Target, a xylose isomerase-like TIM barrel domain-containing protein from Bacillota: MAGKLHIPVLNMHLSQGVYFTLPHRRVYLFEEYLQQYLRSIRLFRDKCEKMVGTGDVRICVENSSGYTAFQRQALAILLESPVFGLTFDIGHNHCIGGRDEALILEHGDRLCHFHFHDALPGKDHLPLGTGEIDLQKYLRLASQTDSRIVLETKTIDGLRRSARWINASV

Starting nanobody (VHH): QVQLQESGGGLVQAGGSLRLSCAGSGRTFGILRMAWFRQAPGKEREFVSSIRVIDGDTVYRDSVKGRFTIARDNAANAVYLQMNSLKPEDTAVYYCAAKVEDSDYDYWGQGTQVTVSS

This is the structural model for those sequences.
Amino acid sequence: MAGKLHIPVLNMHLSQGVYFTLPHRRVYLFEEYLQQYLRSIRLFRDKCEKMVGTGDVRICVENSSGYTAFQRQALAILLESPVFGLTFDIGHNHCIGGRDEALILEHGDRLCHFHFHDALPGKDHLPLGTGEIDLQKYLRLASQTDSRIVLETKTIDGLRRSARWINASV
Amino acid sequence: QVQLQESGGGLVQAGGSLRLSCAGSGRTFGILRMAWFRQAPGKEREFVSSIRVIDGDTVYRDSVKGRFTIARDNAANAVYLQMNSLKPEDTAVYYCAAKVEDSDYDYWGQGTQVTVSS
């Protein structure tokens, strides 16, 4: 059973930031000015911690197009506060070759939600059972981390099909 | 409004090479990944390779690993696909695509034909 308090979750993504183009390269501000970026992340973390106070709210960071090196540092800073946690989107992860999984599972005790949809390379938000993700693996991981599963498809039929898949699999 | 234009397709014998180019124009700010997809006659469009624009992280379909190389030129807003050791099953229309948001490839080129004769 879930067993824990039913904590409201606010979901967010980390941004790549803005860039400008020089004659021979593109400059991404967060990458080029890493220390300023990380300082801003610390200020954001501290502000969120004050806003939540003693409230039971979790702010969870979701993987999207793969965590970059500077985003991994930002994530480490956010996770120093117990207000922050993780959302694991298994479809996003699949579409980038599985590269976020190791980082996310390293912080499995901070994992709040799984976002479930099936995927093929380059195509996500498929109904469960219609792609190539090892869905049973992630069902076991969600159970082991006492995480909630959110079904994510783009159509009502996809959602119904995914719900039927889940029901048949338990 | 991202506009994508592919070039470099053509006819080549099995074992040969081609290099596809994809030039992006318009508002290219915020592109997260650029990708190549392909569609053979009578088949569904399938993913070939993608590259993360900010740092060059790549993903490949298993059947092209070791033969195809995706590369980027961020200054030119361009992506390339070097295709070596081509096989007849690589025959398809190749599409360039761009992902701006966290969900889908929303921007597509018109495609360039690649034909590999045996």
């Amino acid at each position: 059973m879930a067993g824990k308090l039913h904590i409201p979750v606010l979901n967010m993504h980390l941004s790549q930031g803005v860039y400008f183009t020089l004659p021979h390269r593109r400059v991404y501000l967060f990458e080029e000015y890493l220390q300023q970026y990380l300082r801003s992340i610390r200020l954001f973390r501290d502000k969120c911690e004050k806003m939540v106070g003693t409230g039971d709210v979790r702010i969870c960071v979701e993987n999207s197009s793969g965590y970059t090196a500077f985003q991994r540092q930002a994530l480490a800073i956010l996770l120093e506060s117990p207000v922050f946690g993780l959302t694991f989107d298994i479809g996003h992860n699949h579409c980038i070759g599985g590269r976020d999984e190791a980082l996310i599972l390293e912080h499995g005790d901070r994992l709040c939600h799984f976002h479930f949809h099936d995927a093929l390379p380059g195509k996500d938000h498929l109904p469960l059972g219609t792609g190539e993700i090892d869905l049973q693996k992630y069902l076991r991981l969600a159970s082991q981390t006492d995480s909630r599963i959110v079904l994510e498809t783009k159509t009502i039929d996809g959602l119904r099909r995914s719900a039927r898949w889940i029901n048949a699999s338990v | 409004q991202v506009q994508l234009q592919e070039s470099g397709g053509g006819l080549v014998q099995a074992g040969g090479s081609l290099r596809l180019s994809c030039a992006g124009s318009g508002r290219t700010f915020g592109i997260l990944r650029m990708a190549w997809f392909r569609q053979a006659p009578g088949k569904e469009r399938e993913f070939v390779s993608s590259i993360r624009v900010i740092d060059g992280d790549t993903v490949y379909r298993d059947s092209v690993k070791g033969r195809f190389t995706i590369a980027r030129d961020n200054a030119a807003n361009a992506v390339y696909l070097q295709m070596n050791s081509l096989k007849p099953e690589d025959t398809a229309v190749y599409y360039c695509a761009a992902k701006v948001e966290d969900s889908d490839y929303d921007y597509w080129g018109q495609g360039t034909q690649v034909t590999v004769s045996s």

The site consists largely of target loops and strands. The binder's CDR1 lies along target Tyr19, CDR2 reaches target Tyr28, Phe70 and Arg99, and CDR3 meets target His13, Ser64 and Lys154. Numbering is sequential along each chain and follows no antibody scheme. All structures and outcomes here are computed by a model, and none is measured in an experiment. Each variant is compared with the parent sequence, the best design up to that point.

What do Phe29Ser in CDR1 and Val53Met in CDR2 do?

Result: Predicted affinity rises, and both mutations enter the parent sequence. Ser29 keeps the backbone hydrogen bond to target Tyr19 but gives up the ring's packing there. Met53, like valine, only grazes target Arg26 and Tyr28. Binder Thr28 also loses a hydrogen bond to target Tyr19, so the contacts do not explain the gain.

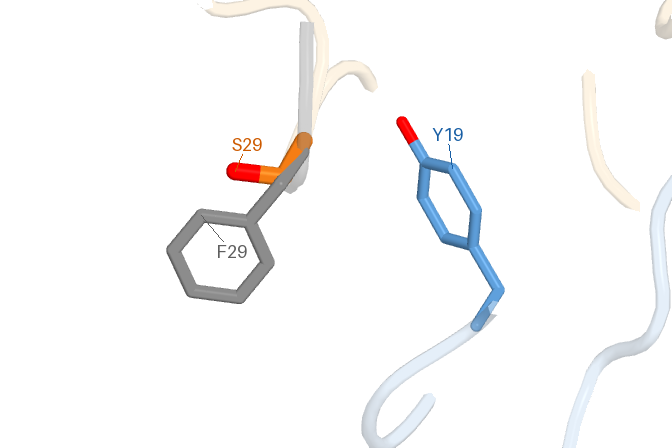
Phe29Ser is shown beside target Tyr19, with the old side chain gray, the new one orange and target residues blue. Each close-up shows one of several predicted models, with close polar atoms joined by dashes; some don't hold up in repeat predictions, and the text doesn't count them.

How does a variant with Ile54Leu in CDR2 and Asp102Tyr in CDR3 fare?

Result: It is far less likely to bind, by the model, which cannot place it reliably. In the parent, Ile54 rests against target Gln16, Tyr28, Glu31 and Phe70, while Asp102 hydrogen-bonds to target Ser64. Altered branching or the bulky new ring could spoil the fit.

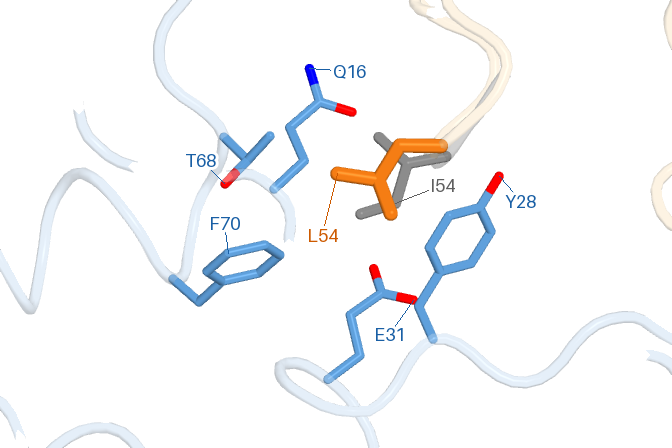
Ile54Leu is shown with target Gln16, Tyr28 and Phe70.

What follows from Ser29Trp in CDR1 and Asp104Met in CDR3?

Result: Predicted affinity is about level, and the parent stays. Trp29 only brushes target Tyr19, losing the backbone bond. Met104 gives up a salt bridge to target Lys154 but also removes a negative charge near target Asp124, effects that may offset each other.

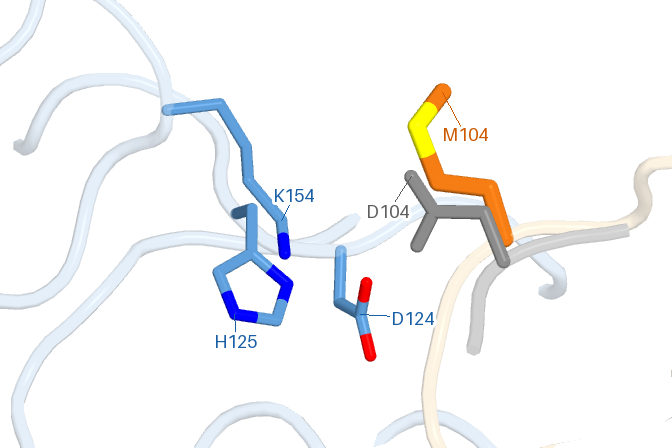
Asp104Met appears with target Asp124, His125 and Lys154.

What happens with Ile54Tyr and Asp102Leu?

Result: The pair is predicted to destabilize the complex greatly, leaving its arrangement uncertain. Leucine's side chain cannot hydrogen-bond to target Ser64, and tyrosine may crowd target Tyr28 and Phe70. Either mutation could be responsible.

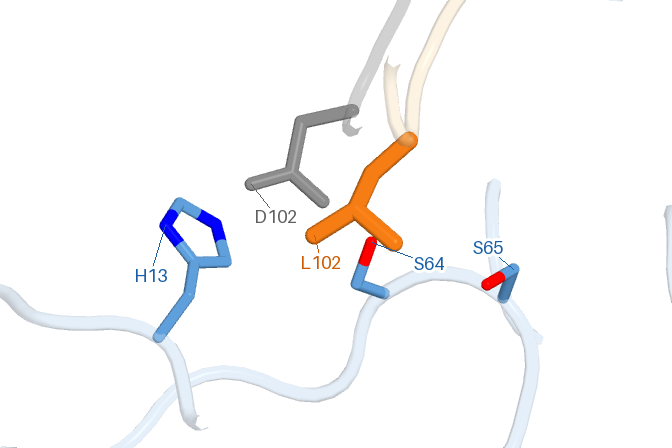
Asp102Leu is laid onto the parent's pose near target His13, Ser64 and Ser65.

How do Leu32Asp in CDR1 and Arg52Leu in CDR2 affect the complex?

Result: The modelled interface improves, and both are carried forward. Position 32 trades packing against target Gln16 for a hydrogen bond to target Ser65, which plausibly suits this polar patch. Leu52 loses arginine's bonds to the backbone of target Ser65 and Gly66, while binder Asp55 gains a salt bridge to target Arg99 and binder Ile54 reaches target Thr68. Neither mutation can be credited alone.

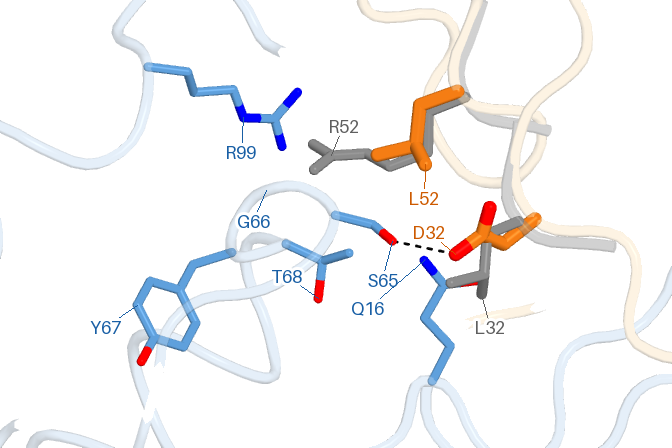
Arg52Leu and Leu32Asp are shown with target Gln16, Ser65, Gly66 and Arg99.

What about Ile31Val in CDR1 with Asp55Asn in CDR2?

Result: Affinity is expected to stay much the same, so neither is kept. Position 31 loses its backbone bond to target Tyr19, and neutral Asn55 loses the salt bridge to target Arg99. Binder Thr58 regains a backbone bond to that arginine, perhaps compensating.

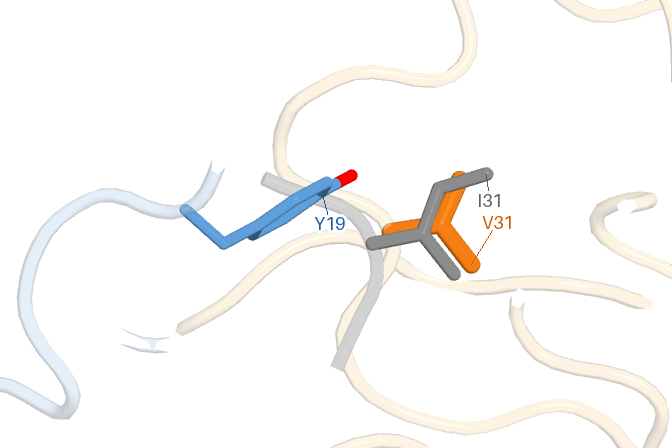
Ile31Val is drawn next to target Tyr19.

What do the adjacent CDR3 mutations Glu101Ile and Asp102Gln do?

Result: Predicted affinity falls sharply, and no dependable structure emerges. The parent's Glu101 hydrogen-bonds to target Ser15 and the backbone of target Gln16, which an isoleucine side chain cannot do. Glutamine might also disturb position 102's contacts with target His13 and Ser64, and this variant cannot separate the two effects.

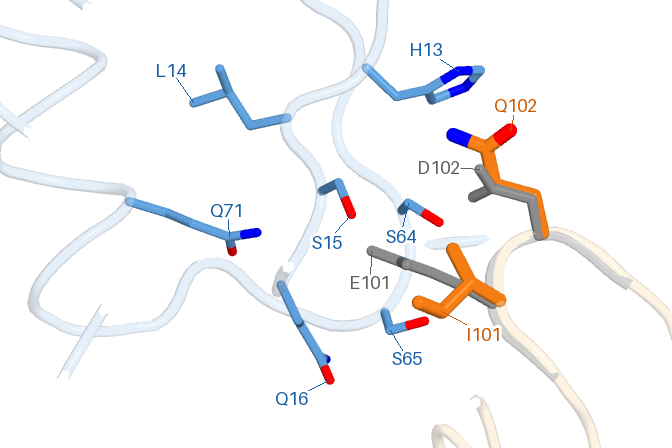
Glu101Ile and Asp102Gln are laid onto the parent's pose by target His13, Ser15, Gln16 and Ser64.

How does the binder respond to Ile54Asp and Glu101Met?

Result: The modelled interface deteriorates severely, with no trustworthy placement. Aspartate would bring a charge to where Ile54 meets the rings of target Tyr28 and Phe70. Methionine is a poor substitute for glutamate as a hydrogen-bond partner of target Ser15. Both changes may be costly.

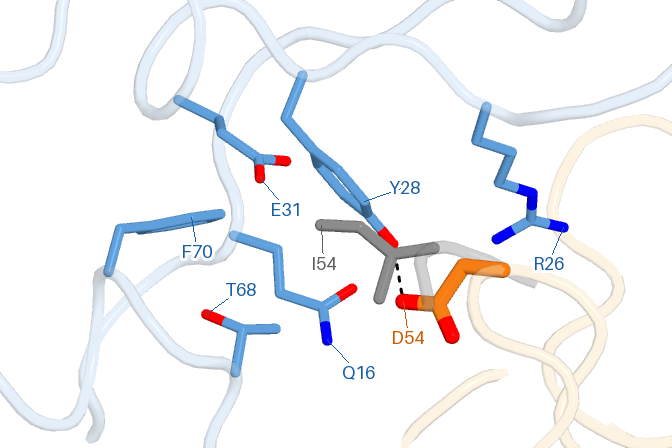
Ile54Asp is shown among target Gln16, Tyr28, Glu31 and Phe70.

What comes of Leu52Glu and Ile54Phe, both in CDR2?

Result: They are expected to reduce affinity greatly, and the model settles on no clear binding mode. Leu52 has little contact to lose, but glutamate adds a charge near the target's Ser65 loop. Phenylalanine may fit poorly in the space Ile54 fills beside target Tyr28.

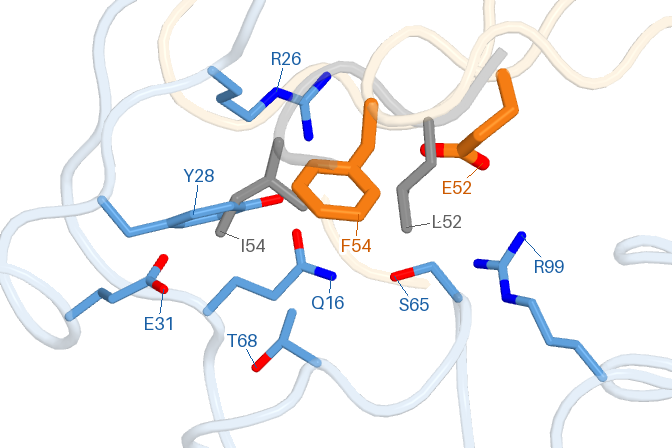
Ile54Phe and Leu52Glu appear with target Gln16, Tyr28, Ser65 and Arg99.

What is the effect of Ile54Met together with Tyr105Trp in CDR3?

Result: Predicted affinity falls. Met54 still lies against target Tyr28, Thr68 and Phe70, but exchanges target Gln16 for Glu31. Trp105, like tyrosine, hardly reaches target Gly122. Binder Arg33 now sits near target Arg99, and repulsion between them may contribute.

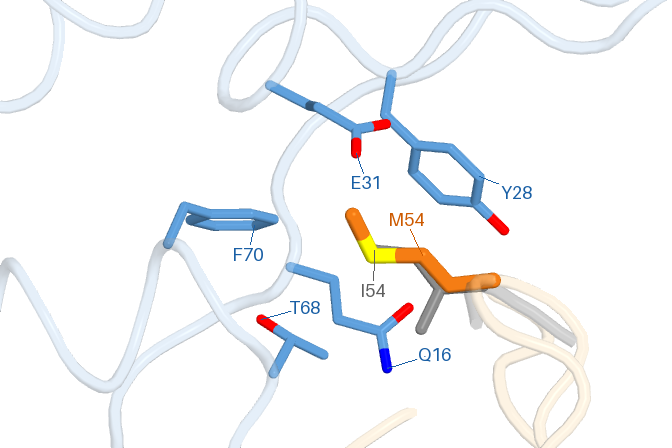
Ile54Met is drawn with target Gln16, Tyr28, Glu31, Thr68 and Phe70.

How do Gly30Ser in CDR1 and Asp55Tyr compare with the parent?

Result: The variant is much less likely to bind, by the model, and its position is unresolved. Gly30 bonds through its backbone to target Tyr19, and a side chain might distort that stretch. Tyr55 adds bulk and cannot form the salt bridge to target Arg99, although the Asn55 variant loses that bridge with little net effect.

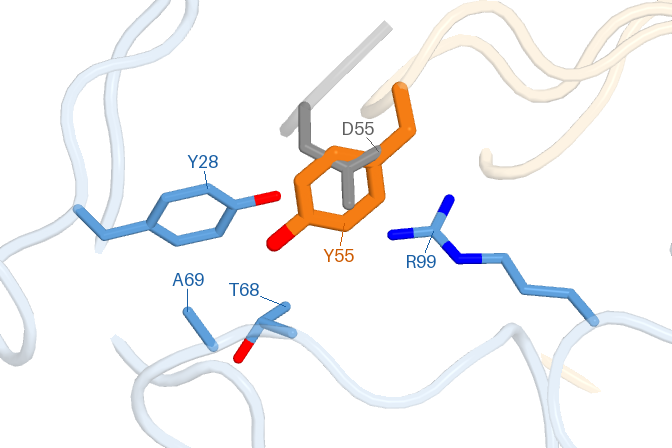
Asp55Tyr is shown near target Tyr28, Thr68 and Arg99.

What happens when Gly30Val is paired with Tyr105Val?

Result: This is predicted to destabilize the complex strongly, with no reliable docking. Binder Tyr105 only skims target Gly122, so suspicion falls on replacing the flexible glycine beside target Tyr19. A role for Tyr105 in shaping CDR3 remains possible.

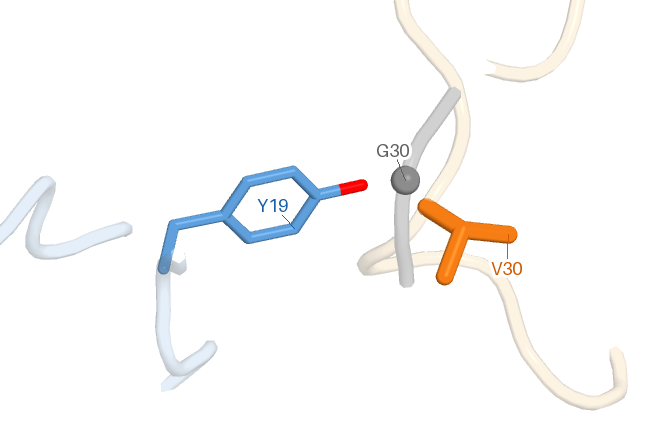
Gly30Val is laid onto the parent's pose beside target Tyr19.

What does Ile54Tyr do alongside Asp104Gly?

Result: The modelled interface deteriorates. Tyr54 gains hydrogen bonds to target Tyr28 and Glu31 but leaves target Gln16. Gly104 has no salt bridge to target Lys154, and binder Glu101 loses its hold on target Ser15. These losses may outweigh the new bonds.

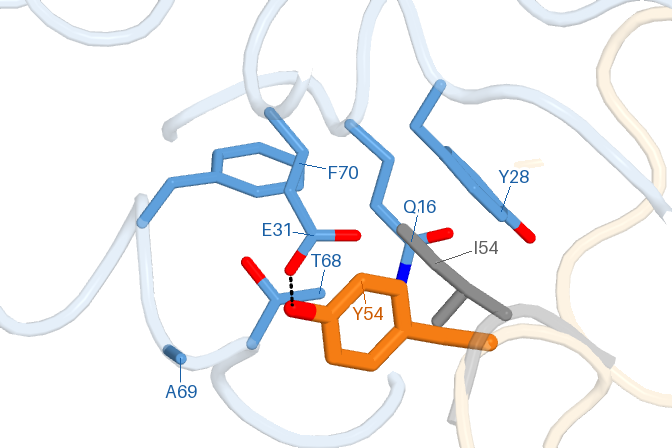
Ile54Tyr appears with target Gln16, Tyr28, Glu31 and Phe70.

How does a variant with Leu52Arg and Asp102Gln fare?

Result: The pair is expected to enhance affinity and joins the parent sequence. Arg52 again bonds to the backbone of target Ser65 and Gly66 and rests against target Thr68, while binder Asp55 loses its salt bridge. Gln102 keeps the bond to target Ser64 and adds one to target His13, perhaps through its longer reach. Since glutamine is accommodated here, Glu101Ile becomes the likelier culprit in the earlier Gln102 variant.

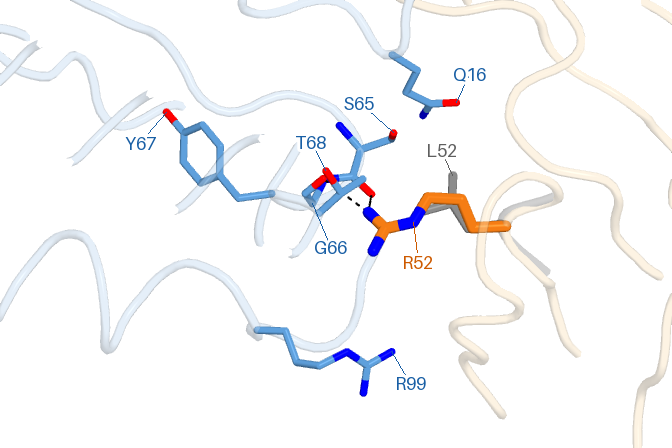
Leu52Arg is shown with target Ser65, Gly66, Thr68 and Arg99.

What follows from Asp104Ile and Tyr105His in CDR3?

Result: Predicted affinity drops steeply, and the binder's placement is uncertain. Isoleucine cannot pair with target Lys154, but neither can the tolerated Met104, and Tyr105 makes little target contact. The contacts leave a drop this large unexplained.

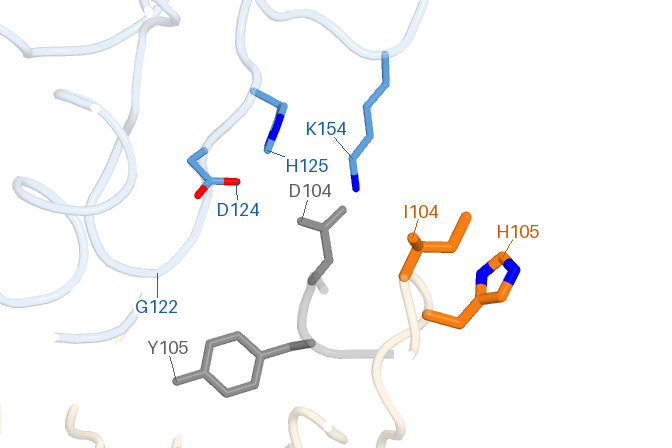
Asp104Ile and Tyr105His are laid onto the parent's pose near target Gly122, Asp124 and Lys154.

What do Ile54Val and Val59Ile in CDR2 do?

Result: The modelled interface is about as good as before, and the parent stays. Val54, branched like isoleucine, preserves the packing with target Gln16, Tyr28 and Phe70. Ile59 keeps contact with target Ile96 and also reaches target Arg99, without evident net benefit.

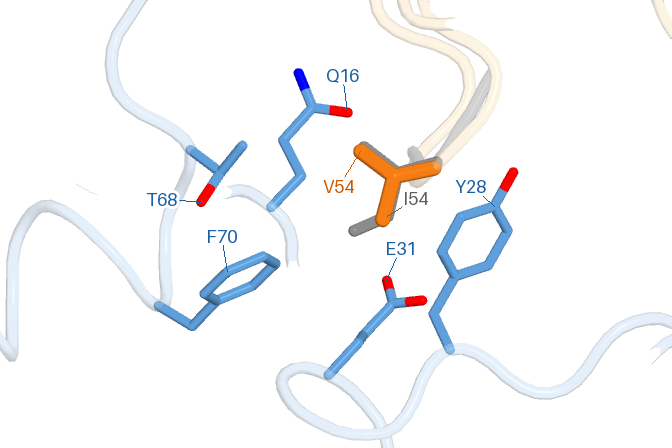
Ile54Val is drawn with target Gln16, Tyr28 and Phe70.

The best design overall carries Phe29Ser, Leu32Asp, Val53Met and Asp102Gln, with the original Arg52 restored. By the model, it is far more likely to bind than the starting nanobody, and its interface is predicted with confidence.

Final sequence: QVQLQESGGGLVQAGGSLRLSCAGSGRTSGIDRMAWFRQAPGKEREFVSSIRMIDGDTVYRDSVKGRFTIARDNAANAVYLQMNSLKPEDTAVYYCAAKVEQSDYDYWGQGTQVTVSS

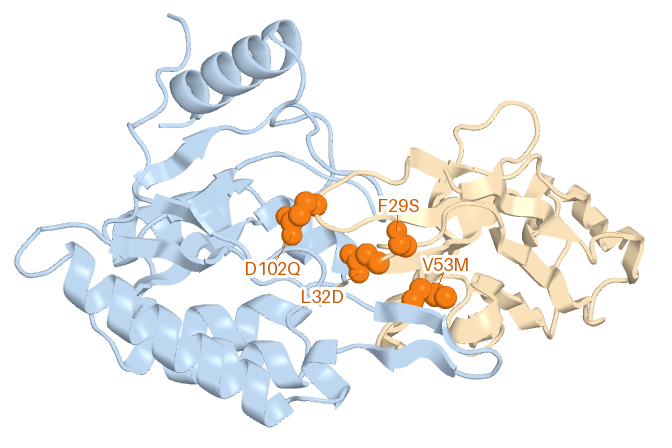
The whole final complex is shown with the target pale blue, the binder pale orange and side chains that differ from the start as orange spheres.

The predictions favor a binder that combines compact hydrophobic packing with extensive hydrogen bonding, although mutations come in pairs, so preferences at single positions are inferences. In CDR1, the backbones of Thr28, Gly30 and Ile31 hold target Tyr19, position 29 needs no aromatic ring, and a polar Asp32 suits target Gln16 and Ser65. In CDR2, position 54 favors isoleucine or valine against target Gln16, Tyr28 and Phe70. Binder Arg52 engages the target backbone at Ser65 and Gly66, though leucine is workable, and binder Asp57 pairs with target Arg99. In CDR3, the model favors Glu101 for target Ser15 and Gln16, and a polar side chain such as Gln102 for target His13 and Ser64. Framework contacts, including binder Phe47 with target Pro121 and binder Asn74 with target Arg26, remain untested.

On the binder, the predictions argue against a side chain at position 30, against aromatic, charged, unbranched or differently branched residues at 54, and against hydrophobic residues at 101 or 102. Tyr105 is also best left alone: despite its slight contact, every variant replacing it has lower predicted affinity.